# Designing a minibinder against GrpE

The target is protein GrpE from Chromobacterium violaceum.

Target sequence: MQFRGNVMQENQNQAAEAVENEMTETASAAHTELEQTPEQRIAGLEAEIAELNDTLLRARAELENQRRRAQDEVAAAHKYAIGKFAAELVTVKDYLEMALLDQSGQIDALKMGVDMTLKQLVSAFDKAQIKDIAPKLGDKLDPHQHQAMSAEESDAEPNTVVRVMQKGYLLADRVLRPAMVVVAKAKA

Starting minibinder sequence: SGRREGETEEEFREREREAFAVIKRHVNRTMAVIDEAKESGDPELDAELERLLAEAQELVEENAEFPYLQNLALMVIHMIREELEDRREAR

A model of the two together, with the target as the first chain:
């Protein structure tokens, strides 16, 4: 390259000497990097390694603190897992006990209290992620969520639900109890 | 018992039936407002729930002679407070 050959050849051959001389005479730290000795490069790499090791050490410390925090949170979750649900059920129990002490004889008042108590129990279930398993009439039997207790002669397709004897329940994605159902069978 | 001096059992039960009629109207109105409040963020519903709360608190005091009716009023208070709390958390 002629452009590099003249100024750059002077700068490349005398660029090593001229860069040394210009950096000795007019030098800043930026220009000395072109003339670093192996010992200067090693010292720079050692400083970089030390900085990276310090960063790694801080990251390890933070990770260990996060692990301990997570372990403490898991332990607390196990210890108090039912706490919120239990607090809701205490109120439900109070309401039911009060209903048993009623001497009014007013069936409408008792039914209103039972209805409100049930609404509170349903709210507690919802907050705890407890859901009903209540297949509709005509639904196909699902062995994961349903248990057929008996079969009944019906015009419906065999192995479809004709009656729900008892609801099932889910806790999040786990079956606590399957729905107890009667399924259709062919007429004889 | 909450029965007044000289009051017959039938007179006491009639007062209790009348007190329940007041509570029943309040519960029905409260349930309708709560149902609307679950589907609307309208701040006027917050104000109406606060008014219903104050009324239910008065019903607790007015029904001290009728423990089960007093309990119904306490249940309504709890329902209103729970709904108001849910609405605050949704904001």
């Amino acid at each position: 390259m002629q452009f590099r050959g003249n100024v750059m050849q002077e700068n490349q051959n005398q660029a090593a000497e001229a860069v040394e001389n210009e950096m000795t005479e007019t030098a800043s730290a930026a220009h000395t990097e072109l003339e670093q000795t192996p010992e200067q490069r090693i010292a720079g790499l050692e400083a970089e390694i030390a900085e990276l090791n310090d960063t790694l050490l801080r990251a390890r410390a933070e990770l260990e603190n996060q692990r301990r925090r997570a372990q403490d949170e898991v332990a607390a979750a196990h210890k108090y897992a039912i706490g919120k649900f239990a607090a809701e059920l205490v109120t439900v129990k109070d309401y039911l006990e009060m209903a048993l002490l009623d001497q009014s004889g007013q069936i409408d008042a008792l039914k209103m209290g039972v209805d409100m108590t049930l609404k509170q129990l349903v709210s507690a279930f919802d907050k705890a992620q407890i859901k009903d398993i209540a297949p509709k009439l005509g639904d196909k039997l699902d062995p994961h969520q349903h248990q057929a207790m008996s079969a009944e002669e019906s015009d419906a397709e065999p192995n479809t639900v004709v009656r729900v004897m008892q609801k099932g329940y889910l806790l999040a994605d786990r079956v606590l109890r399957p729905a107890m159902v009667v399924v259709a069978k062919a007429k004889a | 018992s909450g029965r007044r001096e000289g009051e017959t059992e039938e007179e006491f039960r009639e007062r209790e039936r009348e007190a329940f009629a007041v509570i029943k109207r309040h519960v029905n109105r409260t349930m309708a407002v709560i149902d609307e409040a679950k589907e609307s963020g309208d701040p006027e519903l917050d104000a109406e729930l606060e008014r219903l709360l104050a009324e239910a608190q008065e019903l607790v005091e007015e029904n001290a002679e009728f423990p089960y009716l007093q309990n119904l009023a306490l249940m309504v208070i709890h329902m209103i407070r729970e709904e108001l709390e849910d609405r605050r958390e949704a904001r």

All structures and outcomes described here are predictions from a model, and none has been checked by experiment.

## The two contact helices

Step 1 made V27W+N71Y in the binder. Val27, on helix 1, had rested against target Met112 and Met116, and Asn71, on helix 3, against target Met98. The calculation was indifferent, so the starting design remained the running best. Trp27 kept the same partners and Tyr71 added target Tyr95, suggesting that these sites had room for larger rings but little need of them.

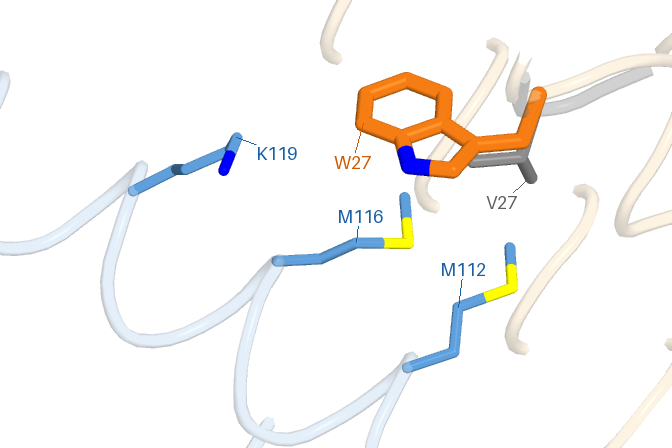
V27W beside target Met112, Met116 and Lys119, with the old side chain gray, the new one orange and target residues blue. Throughout, dashed lines are the polar contacts of just the one model drawn; the description keeps to bonds found in a majority of the models.

Step 2 introduced E16T+Y68S. Binder Glu16 had touched target Ser104 and lain near the like charge of Asp102, while binder Tyr68 had spanned target Met98, Ala99, Asp102, Ala109 and Leu110. The pair was disfavored by the calculation. Thr16 hydrogen-bonded to target Ser104 and Gln106, and Ser68 to Asp102, but these bonds probably could not replace the ring's broad nonpolar packing.

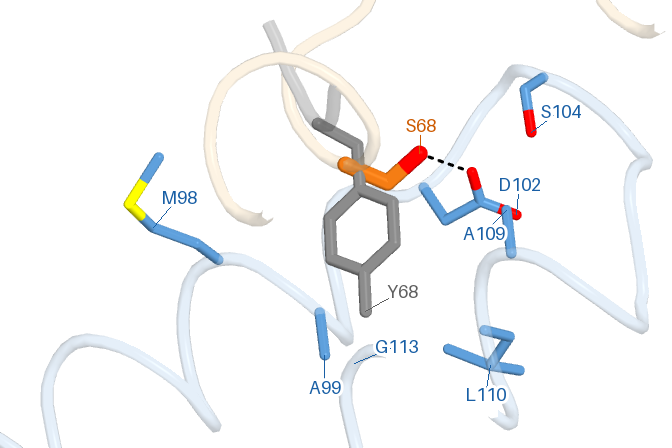
Y68S with target Met98, Asp102, Ala109 and Leu110.

In step 3, R13E+E83A replaced binder Arg13, which had hydrogen-bonded to the backbone of target Gln103, and Glu83, which had no lasting target partner. The calculation disfavored the change. Neither new residue held a target contact. Glutamate cannot donate a hydrogen bond as arginine does, which may account for part of the loss.

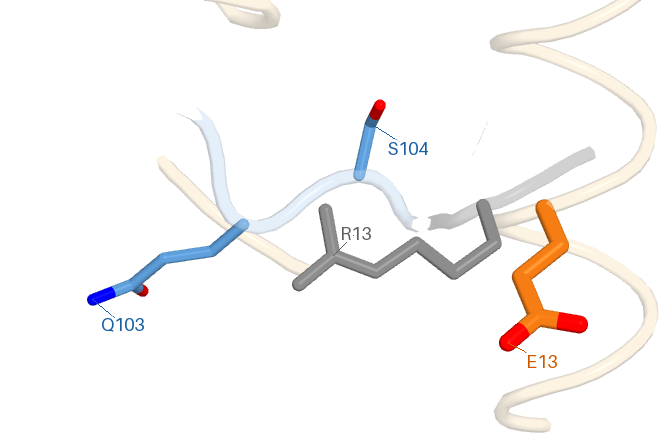
R13E near target Gln103 and Ser104.

Step 4 combined M31Y+Q70R. Binder Met31 had leaned on target Lys119, whereas Gln70 had made no persistent contact. This design was favored by the calculation and became the running best. Tyr31 retained target Lys119, added packing against Met116 and hydrogen-bonded to Asp115, while Arg70 remained unengaged. A ring that covers nonpolar surface and offers a hydroxyl to a carboxylate is a plausible explanation, although the mutations were not tested separately.

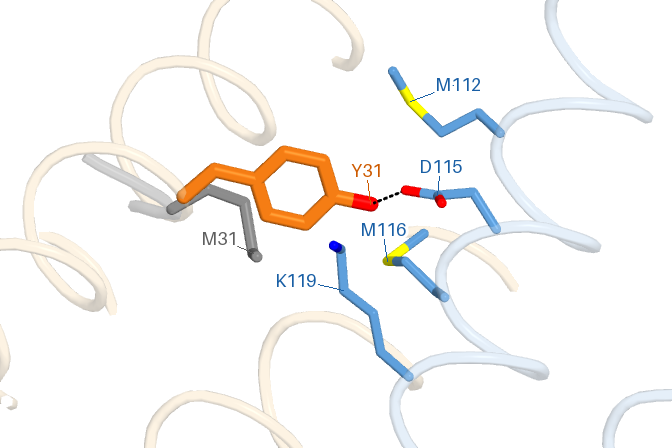
M31Y with target Asp115, Met116 and Lys119.

## The patch around target Met98 and Ala109

Step 5 tried T8S+Y68K+N71A. Binder Thr8 lay in a loop without a steady target contact, Tyr68 covered its largely nonpolar patch, and Asn71 touched target Met98. The calculation strongly disfavored the combination. Lys68 kept target Ala109 and Leu110 and hydrogen-bonded to the Asp102 backbone, but lost Met98 and Ala99. Since Ala71 only grazed Met98, uncovering that methionine may have been costly.

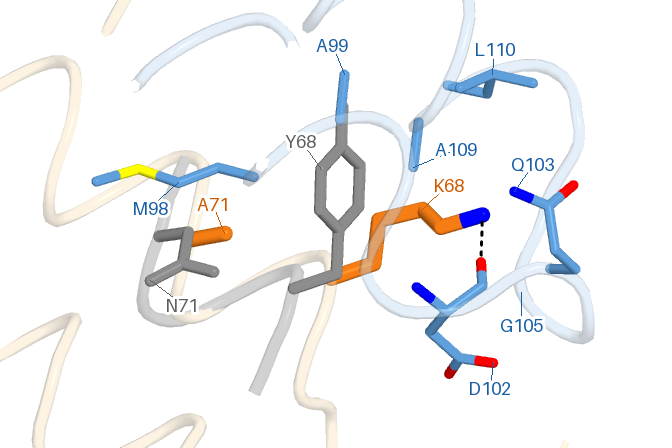
Y68K+N71A with target Met98, Asp102, Ala109 and Leu110.

Step 6, Y31M+Y68I, exchanged the binder tyrosines that faced target Asp115 and the Met98 patch, respectively. The result was disfavored. Met31 held only target Lys119, and Ile68 reached Asp102, Ala109 and Leu110 but not Met98 or Ala99. Hydrophobicity without reach may be insufficient at position 68, though the lost hydrogen bond at position 31 could also have mattered.

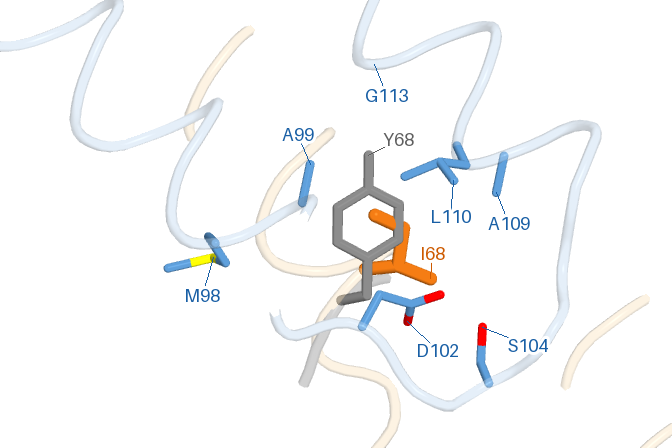
Y68I with target Met98, Ala99, Asp102 and Ala109.

## Along the target helix from Ala109 to Lys127

Step 7 made Y31S+H78R. Binder Tyr31 had engaged target Asp115, Met116 and Lys119, while His78 had only brushed target Thr91, Tyr95 and Gln120. The calculation slightly disfavored this pair. Ser31 scarcely reached the target, but Arg78 formed a salt bridge with target Glu88 and a hydrogen bond with Gln120. These gains may have partly offset the missing ring.

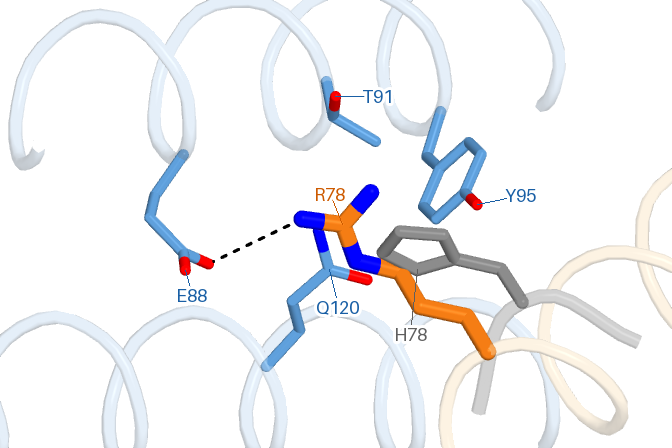
H78R among target Glu88, Thr91, Tyr95 and Gln120.

In step 8, Y31Q+L72Y replaced the same tyrosine along with binder Leu72, which had sat against target Met116. It was strongly disfavored. Gln31 kept only target Lys119. Tyr72 hydrogen-bonded to target Asp102 and the Ala109 backbone, while binder Tyr68 left Met98 for other target partners. The added ring may have crowded its neighbor out of place.

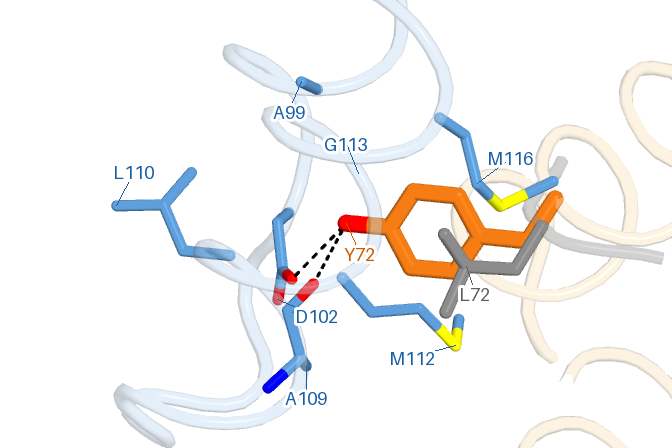
L72Y with target Asp102, Ala109, Met112 and Met116.

Step 9 introduced N71R+E82Q. Binder Asn71 had touched target Met98, and Glu82 had made a salt bridge to target Lys127 and a hydrogen bond to Gln120 while lying near the acidic Glu88. The calculation showed no preference, and the running best stood. Arg71 still met Met98, but Gln82 made only glancing contacts. Relief of repulsion perhaps balanced the lost polar interactions.

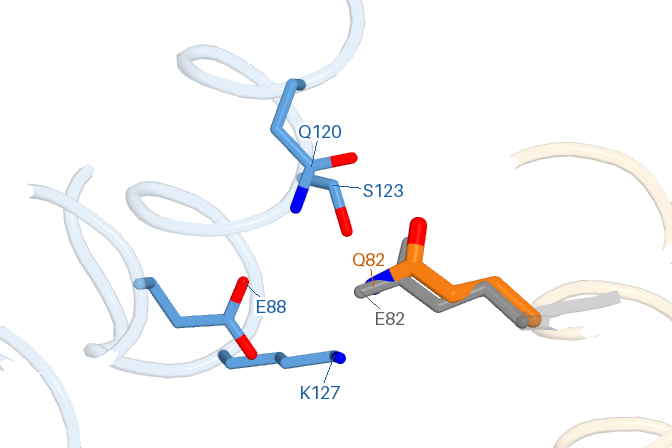
E82Q near target Glu88, Gln120 and Lys127.

Step 10 tested F20M+L72I. Binder Phe20 had lain across target Gln106, Asp108, Ala109 and Met112, and Leu72 against Met116. The calculation strongly disfavored these mutations. Met20 lost target Gln106, Ile72 added Met112, and binder Tyr31 slipped off Met116. Such modest changes do not fully explain the large penalty, though the shapes of the flat ring and the leucine may matter.

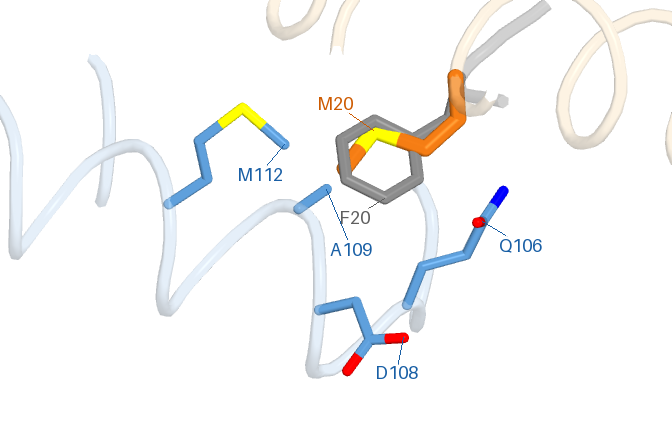
F20M with target Gln106, Asp108, Ala109 and Met112.

## The rim of the interface

Step 11 applied N28W+L69Y+N71M. Binder Asn28 and Leu69 had only skimmed target Met112 and Ala109, respectively, and Asn71 had contacted Met98. The design was neither favored nor disfavored, and was not kept. Trp28 stayed marginal, Tyr69 reached target Ser104, and Met71 added Tyr95, while binder Tyr68 lost target Leu110. Extra bulk at the rim apparently offered little net benefit.

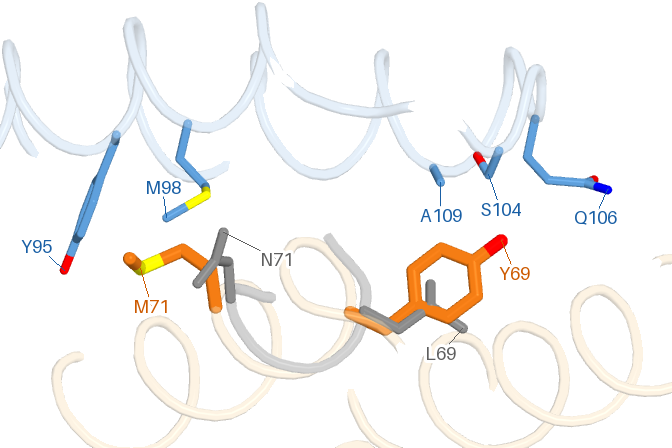
N71M+L69Y with target Tyr95, Met98 and Ser104.

Step 12 made Y31W+L69I+E82H, altering the binder's hydrogen-bond partner for target Asp115, its light contact with Ala109 and its salt bridge to Lys127. This set was strongly disfavored by the calculation. No reliable arrangement of the complex emerged, so contacts cannot explain the result or single out a mutation.

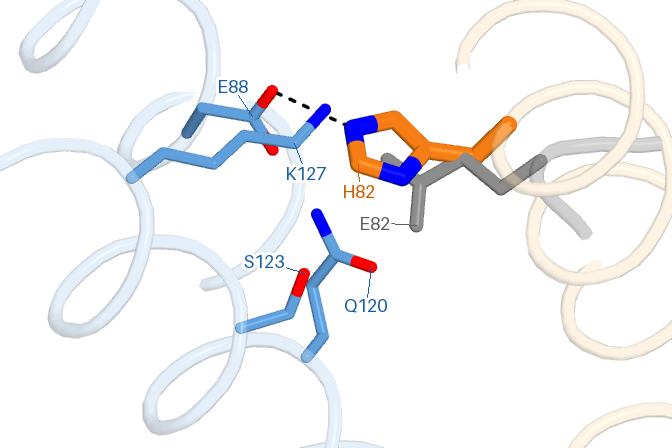
E82H with target Glu88, Gln120 and Lys127.

In step 13, N71H+E82S changed the binder asparagine beside target Met98 and the glutamate near target Glu88, Gln120 and Lys127. The calculation slightly favored the pair, which entered the running best. His71 contacted target Tyr95 as well as Met98, and Ser82 hardly reached Lys127. Added packing and reduced repulsion may have helped together, although similar changes in earlier steps had brought no net gain.

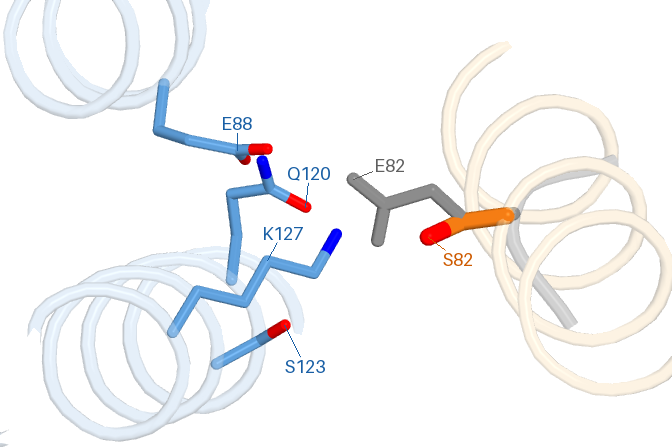
E82S near target Glu88, Gln120 and Lys127.

## The center around target Gly113 and Met116

Step 14 tried H71V+M75Q. Binder His71 had touched target Tyr95 and Met98, and Met75 had nestled against Tyr95, Gly113 and Met116. The calculation rated it about level with the running best, which was retained. Val71 lost target Tyr95, while Gln75 kept Tyr95 and Met116 and hydrogen-bonded to Thr117 and the Gly113 backbone. A polar group seems tolerable here when it finds partners.

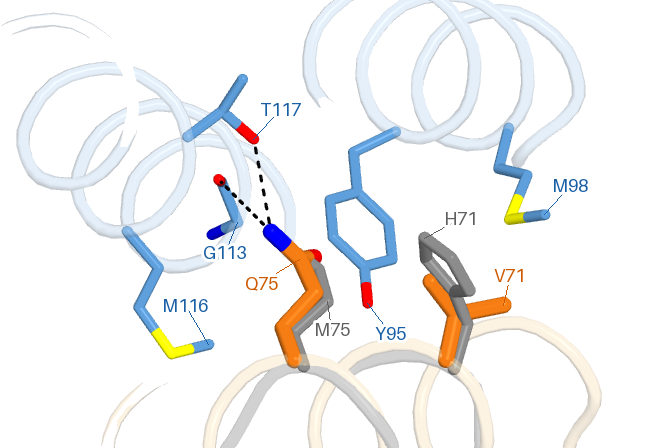
M75Q+H71V with target Tyr95, Met98, Gly113 and Thr117.

Step 15 introduced L72I+H78Q. Binder Leu72 now bridged target Ala109 and Met116, and His78 lay loosely by Thr91, Tyr95 and Gln120. The change was disfavored. Gln78 gained a hydrogen bond to target Tyr95, but Ile72 packed only faintly, and binder Val27 and Tyr31 both lost target Met116. Branching close to the backbone at position 72 may have disturbed how both helices sat.

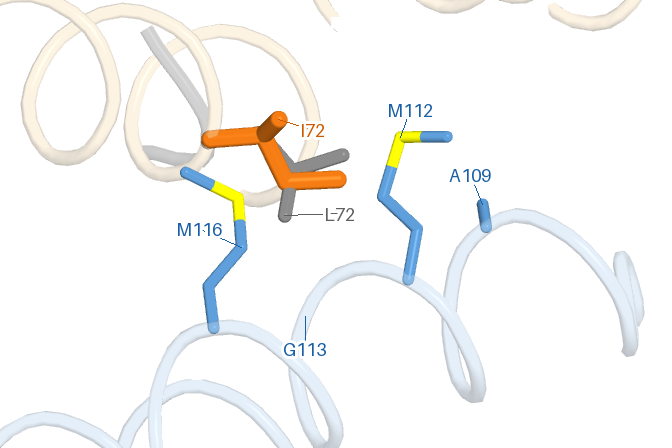
L72I among target Ala109, Met112, Gly113 and Met116.

## The target loop at Gln106 and its surroundings

Step 16 combined R13Y+F20K. Binder Arg13 by then only grazed target Gln103 and Ser104, while Phe20 covered Asp108, Ala109 and Met112. The calculation strongly disfavored the pair. Tyr13 made little contact. Lys20 gained a salt bridge to target Asp108 and a hydrogen bond to Gln106 but lost Met112, and binder Tyr68 and Leu72 both left target Ala109. The polar gains probably did not repay the lost packing.

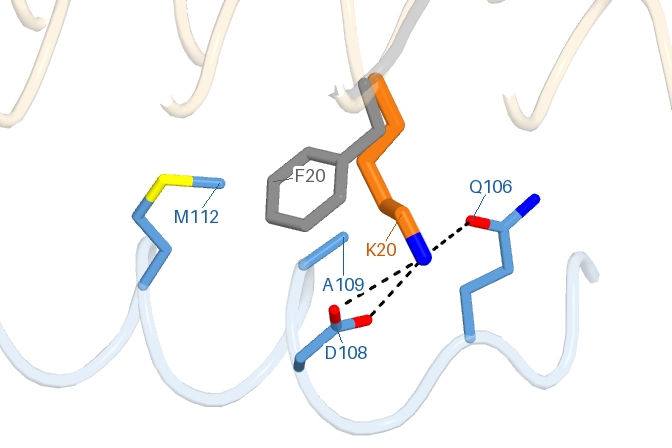
F20K with target Gln106, Asp108, Ala109 and Met112.

Step 17 made L69N+E85Q+R88A. Binder Leu69 had lightly touched target Gln106 and Ala109, while binder Glu85 and Arg88 had no steady target partners. Slightly favored by the calculation, this design became the running best. Asn69 hydrogen-bonded to target Gln106, against which binder Glu16 also settled. An amide may suit this polar loop, though the other mutations, still out of contact, could have contributed.

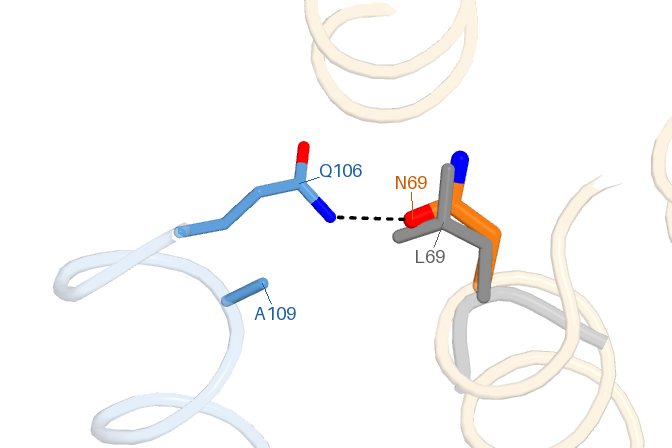
L69N beside target Gln106 and Ala109.

Step 18 tested Y68M+V76A. Binder Tyr68 had covered target Met98, Ala99, Asp102, Ala109 and Leu110, and Val76 had touched Met116. The calculation found little difference, leaving the running best in place. Ala76 barely reached Met116, while Met68 lay against target Tyr95, Met98 and Asp102. Unlike serine, lysine or isoleucine, methionine preserved the Met98 contact, which may explain why it was tolerated.

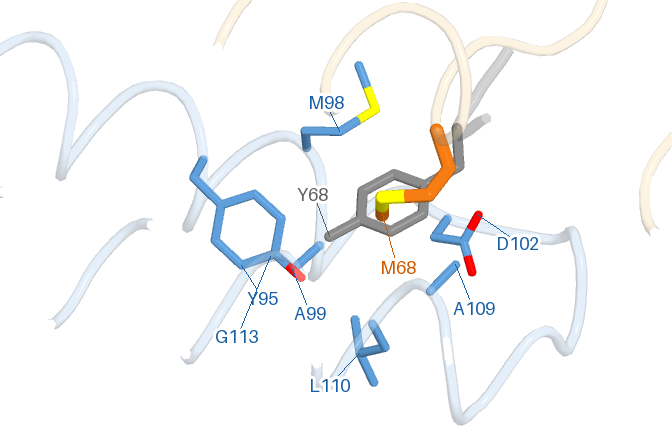
Y68M with target Tyr95, Met98 and Asp102.

## The whole interface

The overall best design came from step 17 and carried M31Y+L69N+Q70R+N71H+E82S+E85Q+R88A. The calculation strongly favored it over the start, and its interface was predicted with moderate confidence.

Final sequence: SGRREGETEEEFREREREAFAVIKRHVNRTYAVIDEAKESGDPELDAELERLLAEAQELVEENAEFPYNRHLALMVIHMIRSELQDRAEAR

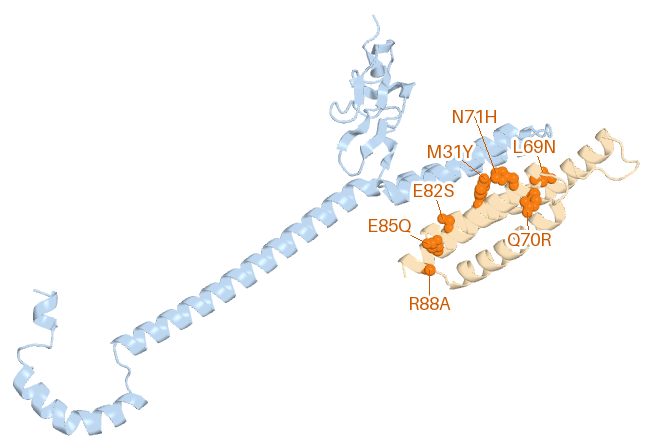
The final complex, with the target pale blue, the binder pale orange and side chains that differ from the start as orange spheres.

The predictions favor a binder that covers target Met98, Ala109, Met112 and Met116 with well-fitted side chains and adds hydrogen bonds around them. Because mutations always came in groups, the preferences at single positions are inferences. On binder helix 1, they point to phenylalanine at 20, a nonpolar residue at 27, and tyrosine at 31 to reach target Asp115. On helix 3, they point to tyrosine or methionine at 68 to reach target Met98, leucine at 72, and methionine or a hydrogen-bonded glutamine at 75. At the rim, binder Asn69, His71 and Ser82 accompanied small gains, and position 71 accepted varied side chains.

The predictions argue against trading the packing of binder Phe20 or Tyr68 for polar contacts, replacing Tyr31, or putting isoleucine or tyrosine at 72. Designs that replaced binder Arg13 were also disfavored. New hydrogen bonds and salt bridges generally failed to rescue a design that had given up its central packing.